# A nanobody against 2-amino-4-hydroxy-6-hydroxymethyldihydropteridine pyrophosphokinase

The surface this nanobody covers on 2-amino-4-hydroxy-6-hydroxymethyldihydropteridine pyrophosphokinase runs from a helix bearing leucines and charged side chains, across neighbouring loops, to an acidic strand. All structures and binding outcomes here are computational predictions, and none comes from an assay.

Target sequence: MPKAAIALGSNLGDRQEHLSQAIQQLSTFGQVLAVSTFRDTAPVGYLDQPHFLNGACLLETGLTPLILLREMLEIERKMGRNRAIVPQKGPRVLDLDLLLYDDLVLHEHGLTLPHPAMHERLFVLEPLAEIAPEWVHPVLHSTIAELRDSLS

Starting nanobody: QVQLQESGGGLVQAGGSLRLSCAVSGSLSSDNIMDWYRQAPGKQRELVASLLPTGITYYADSVKGRFTITRDNAKNTVYLQMNSLKPEDTAVYYCHAIDLALHRGRDDGYYWGQGTQVTVSS

Structure prediction before any mutation:
Amino acid sequence: MPKAAIALGSNLGDRQEHLSQAIQQLSTFGQVLAVSTFRDTAPVGYLDQPHFLNGACLLETGLTPLILLREMLEIERKMGRNRAIVPQKGPRVLDLDLLLYDDLVLHEHGLTLPHPAMHERLFVLEPLAEIAPEWVHPVLHSTIAELRDSLS
Amino acid sequence: QVQLQESGGGLVQAGGSLRLSCAVSGSLSSDNIMDWYRQAPGKQRELVASLLPTGITYYADSVKGRFTITRDNAKNTVYLQMNSLKPEDTAVYYCHAIDLALHRGRDDGYYWGQGTQVTVSS
């Protein structure tokens, strides 16, 4: 069964509860193998928004990458990503990002794996290194722990 | 600015058919997900049908075999063909788009239409 690494974030409302509910929803698509601790991170660049709570989880799933992405987007929508009337930038109840899917390198249909920015984001790498430090990034050929240390 | 405009709703008797249309204007990437949602009175908005950029379709269990989502790229229009309609299908139907080229920014790429009412009489 394929293994996926997923980043989670929330900066609106009960952030802890939102991340916990997201993980519960993800478990309906497979087995959650690990969940990191959640970390409070300050916004960077845009100071006029609340702090994020960030984490990562590992999911063993039979879903293909694009189908998994579709389900993750529906979890985000159900948790309150509502732009029906006025589309604008703002705080997010829940953000889910697909980071890795086994060692797959994929660049099609608007989906890129590994996530193209994960190696630049300490708020992704710190929680992911907690639960998967030895996972090798299939493009950069470095472990998650090594990528985290390169930003420290 | 991407805008979605639904049409084709109305009153129909049970067992009947309707085709909803969603006209897409603006710069929506070809790498998109097009959805239909519906919201009945007193209920949460639910996904009815989804069309992925691969051409794969998803349907809620309650509409499988009765509803079909399609796209006409020449007209920039997405359709929902609704057959064998039941009173339980009564709802406001919303067109929804996710621009996967923009989703990476956390803030952009989600668009909703204003909705079109479908009423199925018994």

In the starting model, the binder's framework, CDR1 and CDR2 meet the target helix around Leu66, Arg70, Glu74 and Arg77. CDR1 and CDR2 also touch the target loop at His109, while CDR3 crosses target Leu73 to reach Arg92, Asp95 and Asp97. Each variant is made from, and compared with, the best design so far, which I call the parent sequence. All substitutions are in the binder.

1. The substitutions p.Leu102Gly + p.Asp108Pro + p.Gly109Ser change CDR3 residues that have no steady contact with the target. In the prediction, this variant looks like a far worse binder than the parent sequence, which we keep. It has no reliable pose, so contacts cannot explain the loss. Moving a glycine and adding a proline may alter the shapes the loop can adopt.

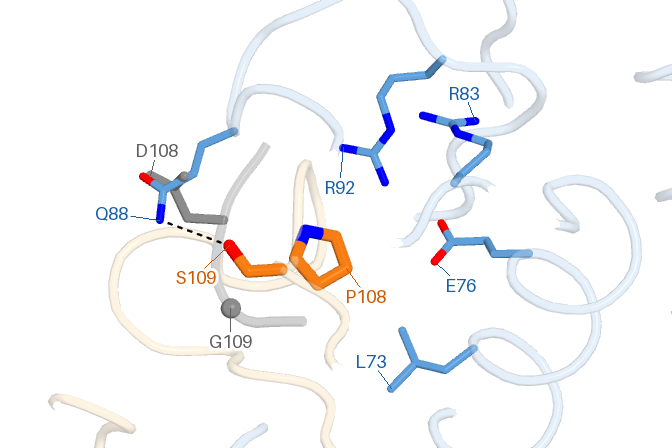
Binder p.Asp108Pro + p.Gly109Ser near target Arg83, Gln88 and Arg92, with old side chains gray, new ones orange and target residues blue. These views use one predicted model apiece and draw its polar contacts as dashes; the text follows the consensus of the predictions, so the two can differ.

2. In CDR2, p.Pro53Asn + p.Tyr58Glu replaces a proline resting on target Leu66 and His109 and a tyrosine that grazes target Glu71. The thing to know about this pair is that it greatly weakens the predicted interaction, so it is dropped. The model cannot place the binder with confidence. Losing the rigid proline ring or bringing an acid near Glu71 could each contribute.

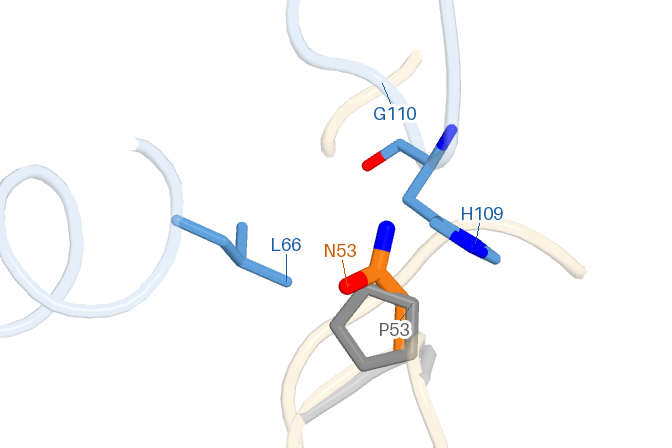
Binder p.Pro53Asn, laid onto the parent's pose, with target Leu66, His109 and Gly110.

3. The single substitution p.His103Lys changes a CDR3 histidine lying against target Leu73. From what the model says, it likely diminishes binding, and the parent sequence stands. No dependable pose emerges, but I suspect a flexible, charged lysine covers that leucine less well than a flat ring does.

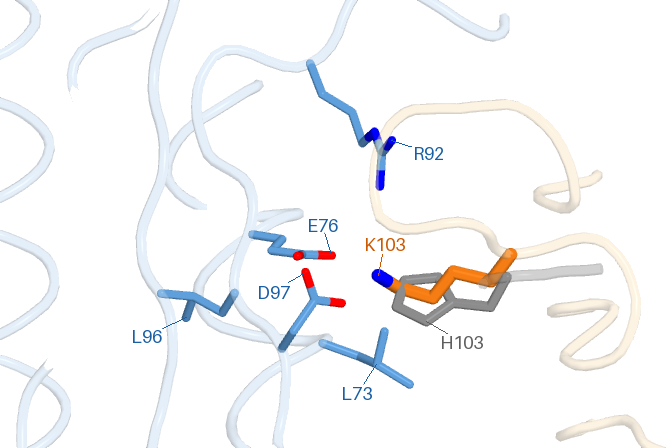
Binder p.His103Lys with target Leu73, Glu76 and Arg92.

4. With p.Arg106Thr, we replace a CDR3 arginine that forms salt bridges to target Asp95 and Asp97 and a backbone hydrogen bond to target Arg92. The modelled variant looks like a much poorer binder and is set aside. Its placement is uncertain, but threonine is short and neutral, so the likely cost is the charge pairing with the acidic strand.

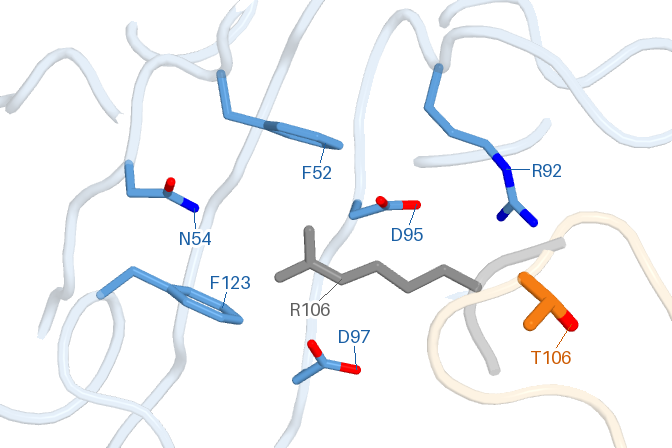
Binder p.Arg106Thr, laid onto the parent's pose, with target Arg92, Asp95 and Asp97.

5. Next is p.Leu52Phe + p.Leu102Ala + p.Gly105Arg. Binder Leu52, in CDR2, sits against target Leu66 and Arg70, while the two CDR3 residues make no lasting contact. The point here is that the combination weakens the computed interaction, leaving the parent sequence in place. Without a trustworthy pose, and with three simultaneous changes, I cannot assign the loss to any one.

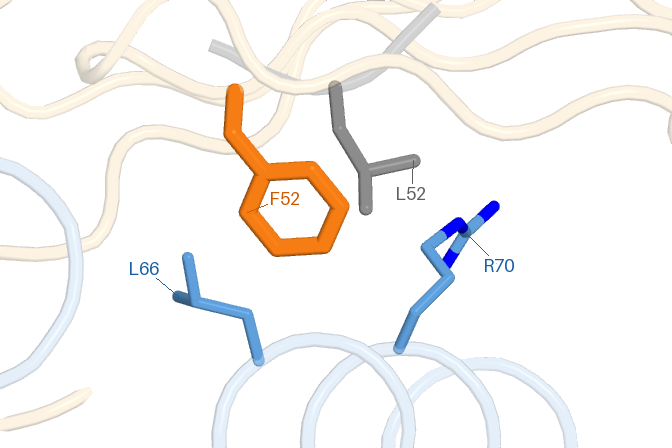
Binder p.Leu52Phe with target Leu66 and Arg70.

6. Both parts of p.Asp31Lys + p.Leu100Thr face the same target loop: Asp31 in CDR1 touches target His109 and Gly110, and Leu100 in CDR3 touches Gly110. According to the model, the pair likely reduces binding sharply, and neither is kept. There is no convincing pose to inspect. The charge reversal, the smaller and more polar threonine, or both may disturb the fit against that loop.

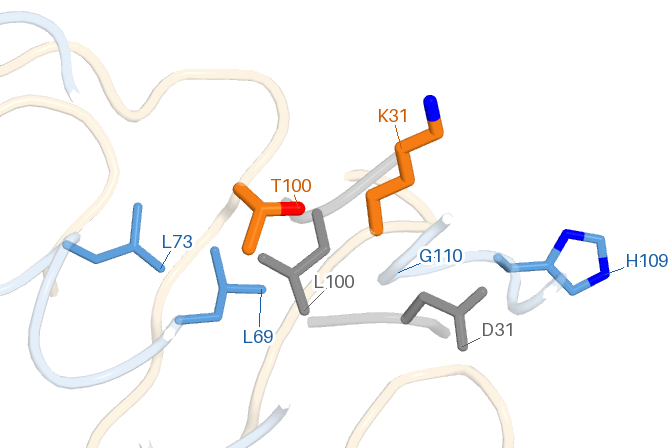
Binder p.Asp31Lys + p.Leu100Thr with target Leu73, His109 and Gly110.

7. The set p.Pro53Val + p.Tyr58Phe + p.Leu100Ile alters the proline on target Leu66 and His109, the tyrosine brushing target Glu71, and the leucine on target Gly110. This variant looks far worse than the parent sequence in predicted binding and is discarded. Its contacts cannot be read reliably. Valine and isoleucine both branch next to the backbone, which might strain the loops, but neither is tested alone.

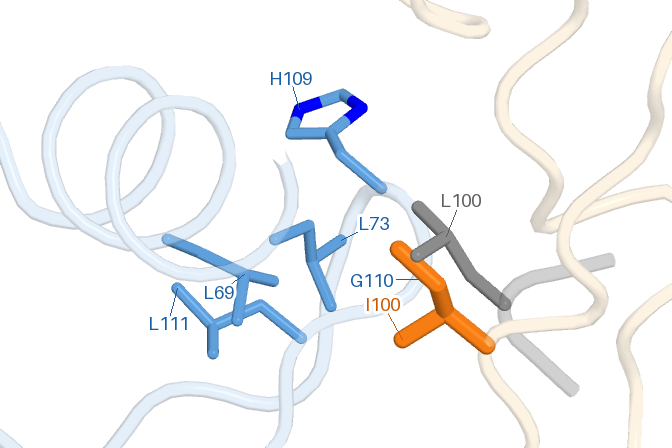
Binder p.Leu100Ile with target Leu69, Leu73 and Gly110.

8. In p.Leu52Met + p.Leu100Ile + p.Arg106Gly, the outgoing residues contact target Leu66 and Arg70, target Gly110, and target Arg92, Asp95 and Asp97, respectively. What matters is that the predicted interaction becomes much weaker, so the parent sequence stays. The binder finds no assured position. Removing binder Arg106 could be enough, given variant 4, although the other substitutions may add to the damage.

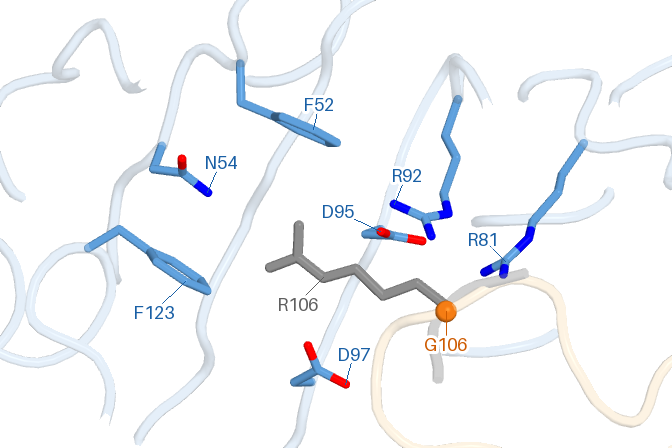
Binder p.Arg106Gly with target Arg92, Asp95, Asp97 and Phe123.

9. The combination p.Thr54Gly + p.Gly105Arg + p.Asp108Arg replaces a CDR2 threonine touching target Leu66 and His109, along with two CDR3 residues lacking stable contacts. From what the model says, it likely enhances binding greatly, and it becomes the parent sequence. Binder Arg108 now lies against target Gln88, their backbones hydrogen bonded, despite the like charge of target Arg83 nearby. Binder Gly54 only brushes His109, and Arg105 has no steady partner. Binder His103 gains a hydrogen bond to target Glu76, and binder Arg104 trades contact with target Pro116 for a hydrogen bond to the Gly110 backbone. A better seated CDR3 may explain the gain, even with binder Arg106 now close to the positive charge of target Arg92, but no single substitution can take the credit.

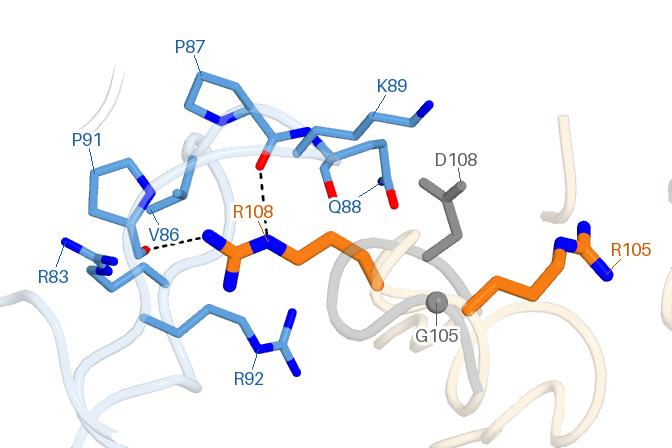
Binder p.Gly105Arg + p.Asp108Arg with target Arg83, Gln88 and Arg92.

10. Back in CDR2, p.Pro53Tyr + p.Tyr58His changes the proline on target His109 and a tyrosine that now touches and hydrogen bonds to target Glu71. The computed variant looks like a far weaker binder and goes no further. Binder Tyr53 meets target Glu108 and His109, while His58 keeps the Glu71 bond and touches target Ile67. Binder Arg104 loses its bond to target Gly110, but binder Arg106 and Tyr110 gain bonds to target Arg92 and Glu76. These contacts do not readily explain so large a loss.

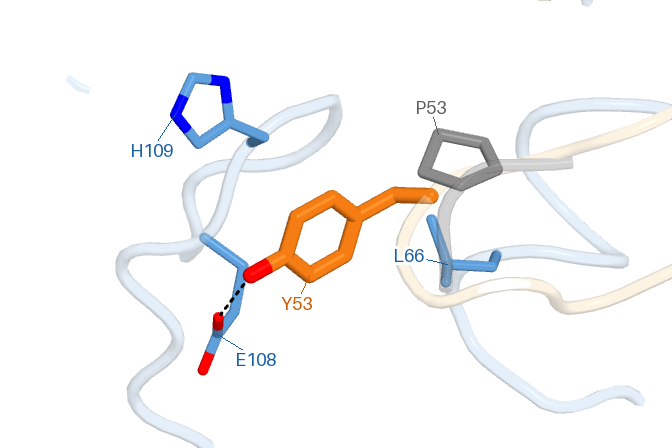
Binder p.Pro53Tyr with target Leu66, Glu108 and His109.

11. On its own, p.Tyr58Leu removes that same tyrosine and its hydrogen bond to target Glu71. The thing to know is that it strengthens the predicted interaction and enters the parent sequence. Binder Leu58 rests on target Arg70, and binder Leu52 picks up target Ile67. I infer that a compact nonpolar side chain against this helix is worth more than the polar link to Glu71.

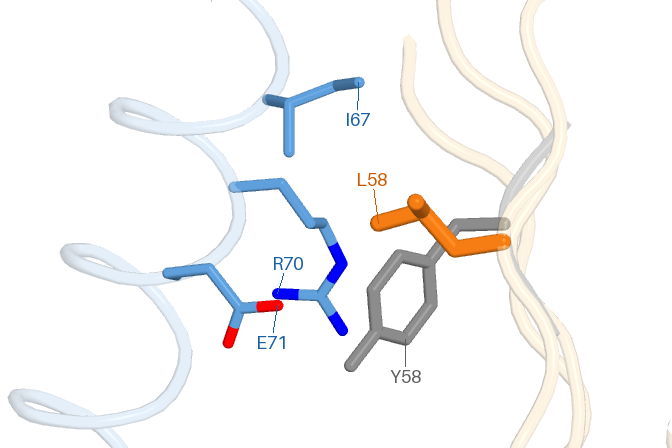
Binder p.Tyr58Leu with target Ile67, Arg70 and Glu71.

12. The pair p.Leu52Phe + p.Tyr110Glu replaces the leucine against target Leu66, Ile67 and Arg70 and a CDR3 tyrosine skimming target Leu73 and Glu76. By the model's account, it likely improves binding, and both substitutions carry forward. The pose shifts, with binder Phe52 covering Leu66 and Arg70 and binder Glu110 just reaching target Arg77. Binder Leu47 gains contact with Arg70, and binder Pro53 adds a backbone hydrogen bond to target His109 and contact with Gly110, while binder Asp31 leaves that loop. The gain may come from this reseating. Phe52 also appears in the weaker variant 5, so any benefit from it may depend on its companions.

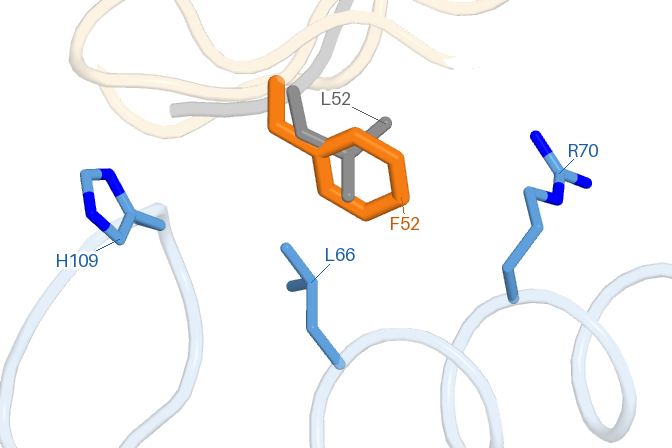
Binder p.Leu52Phe with target Leu66, Arg70 and His109, the old binder laid onto the new pose.

13. Within CDR3, p.Leu100Glu + p.Arg105Tyr + p.Arg108Thr replaces the leucine on target Gly110, an arginine grazing target Arg121, and the arginine against target Gln88. This variant looks like a much worse binder in the prediction, so we retain the parent sequence. No reliable pose results. An acid at a nonpolar contact could be costly, as could stripping positive charge from a loop that reaches an acidic strand.

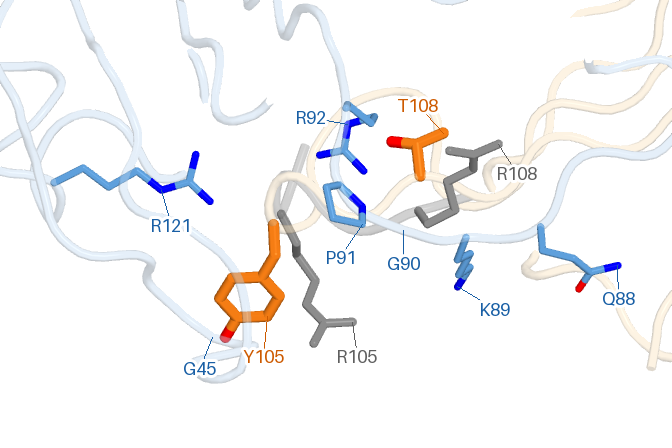
Binder p.Arg105Tyr + p.Arg108Thr with target Gln88, Arg92 and Arg121.

14. Now take p.Leu58Trp + p.His103Glu + p.Arg104Thr. Binder Leu58 contacts target Ile67 and Arg70, and binder His103 lies on target Leu73 and bonds to Glu76. Binder Arg104 touches target Pro116 and hydrogen bonds with Gly110, His115 and Arg121. The upshot is a greatly weakened predicted interaction, and the variant is dropped. In a shifted pose, Trp58 keeps only Ile67, while Glu103 and Thr104 merely brush Arg121. Binder Arg106 and Arg108 find other contacts but lose target Asp97 and Gln88, respectively. CDR3 appears dislodged, perhaps partly because the new glutamate is repelled by Glu76.

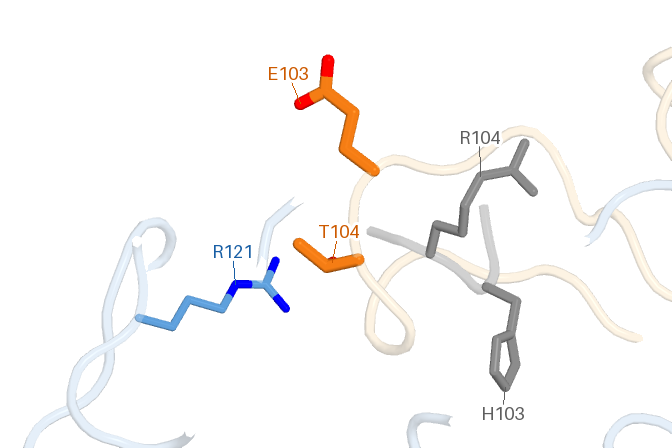
Binder p.His103Glu + p.Arg104Thr with target Arg121, the old binder laid onto the new pose.

15. The substitution p.Leu58Glu puts an acid in place of the leucine against target Ile67 and Arg70. From what the model says, it likely diminishes binding, so leucine stays. Binder Glu58 still touches Ile67 but loses Arg70, forming no salt bridge with it. This position seems to use the arginine as a packing surface more than as a charge partner.

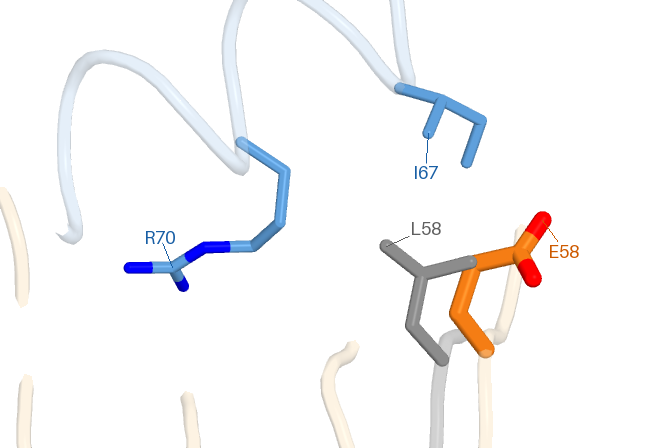
Binder p.Leu58Glu with target Ile67 and Arg70.

The best design overall is variant 12, carrying p.Leu52Phe + p.Thr54Gly + p.Tyr58Leu + p.Gly105Arg + p.Asp108Arg + p.Tyr110Glu. It is predicted to bind far better than the starting nanobody, and its interface is modelled with confidence.

Final sequence: QVQLQESGGGLVQAGGSLRLSCAVSGSLSSDNIMDWYRQAPGKQRELVASLFPGGITLYADSVKGRFTITRDNAKNTVYLQMNSLKPEDTAVYYCHAIDLALHRRRDRGEYWGQGTQVTVSS

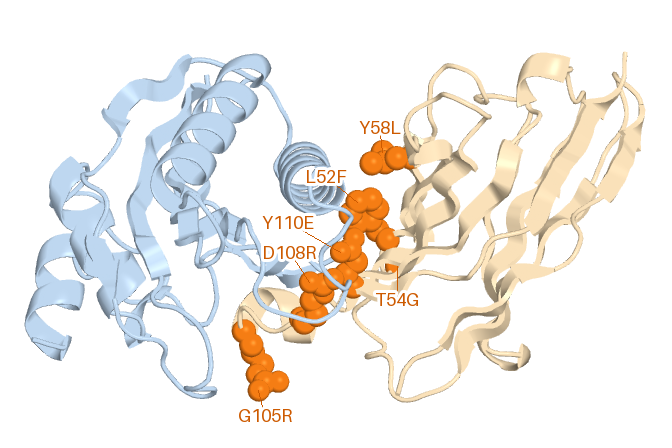
The whole final complex, with the target pale blue, the binder pale orange and side chains that differ from the start as orange spheres.

Along the target helix, the predictions favor nonpolar cover for Leu66, Ile67 and Arg70, supplied by binder Phe52 and Leu58. The evidence is cleanest at position 58, where leucine beats both tyrosine and glutamate in single substitutions. Binder Asp35 and Ser50 give target Arg70 its polar partners, and binder Tyr37 bonds to target Glu74 and Arg77, though these three positions are never varied. Against the target loop at His109 and Gly110, the predictions favor keeping binder Pro53 and Leu100: every replacement fares badly, albeit always alongside other substitutions.

In CDR3, they favor a histidine at 103 against target Leu73 and Glu76, and a long, positive arginine at 106 for the acidic strand. Binder Arg104 by target Gly110 and binder Arg108 by target Gln88 also look worth keeping, although their support, like that for binder Gly54, Arg105 and Glu110, comes only from combined changes. For predicted binding, the things to avoid are a short neutral residue at 106, lysine at 103, an acid at 58 and, more tentatively, acids at 100 or 103.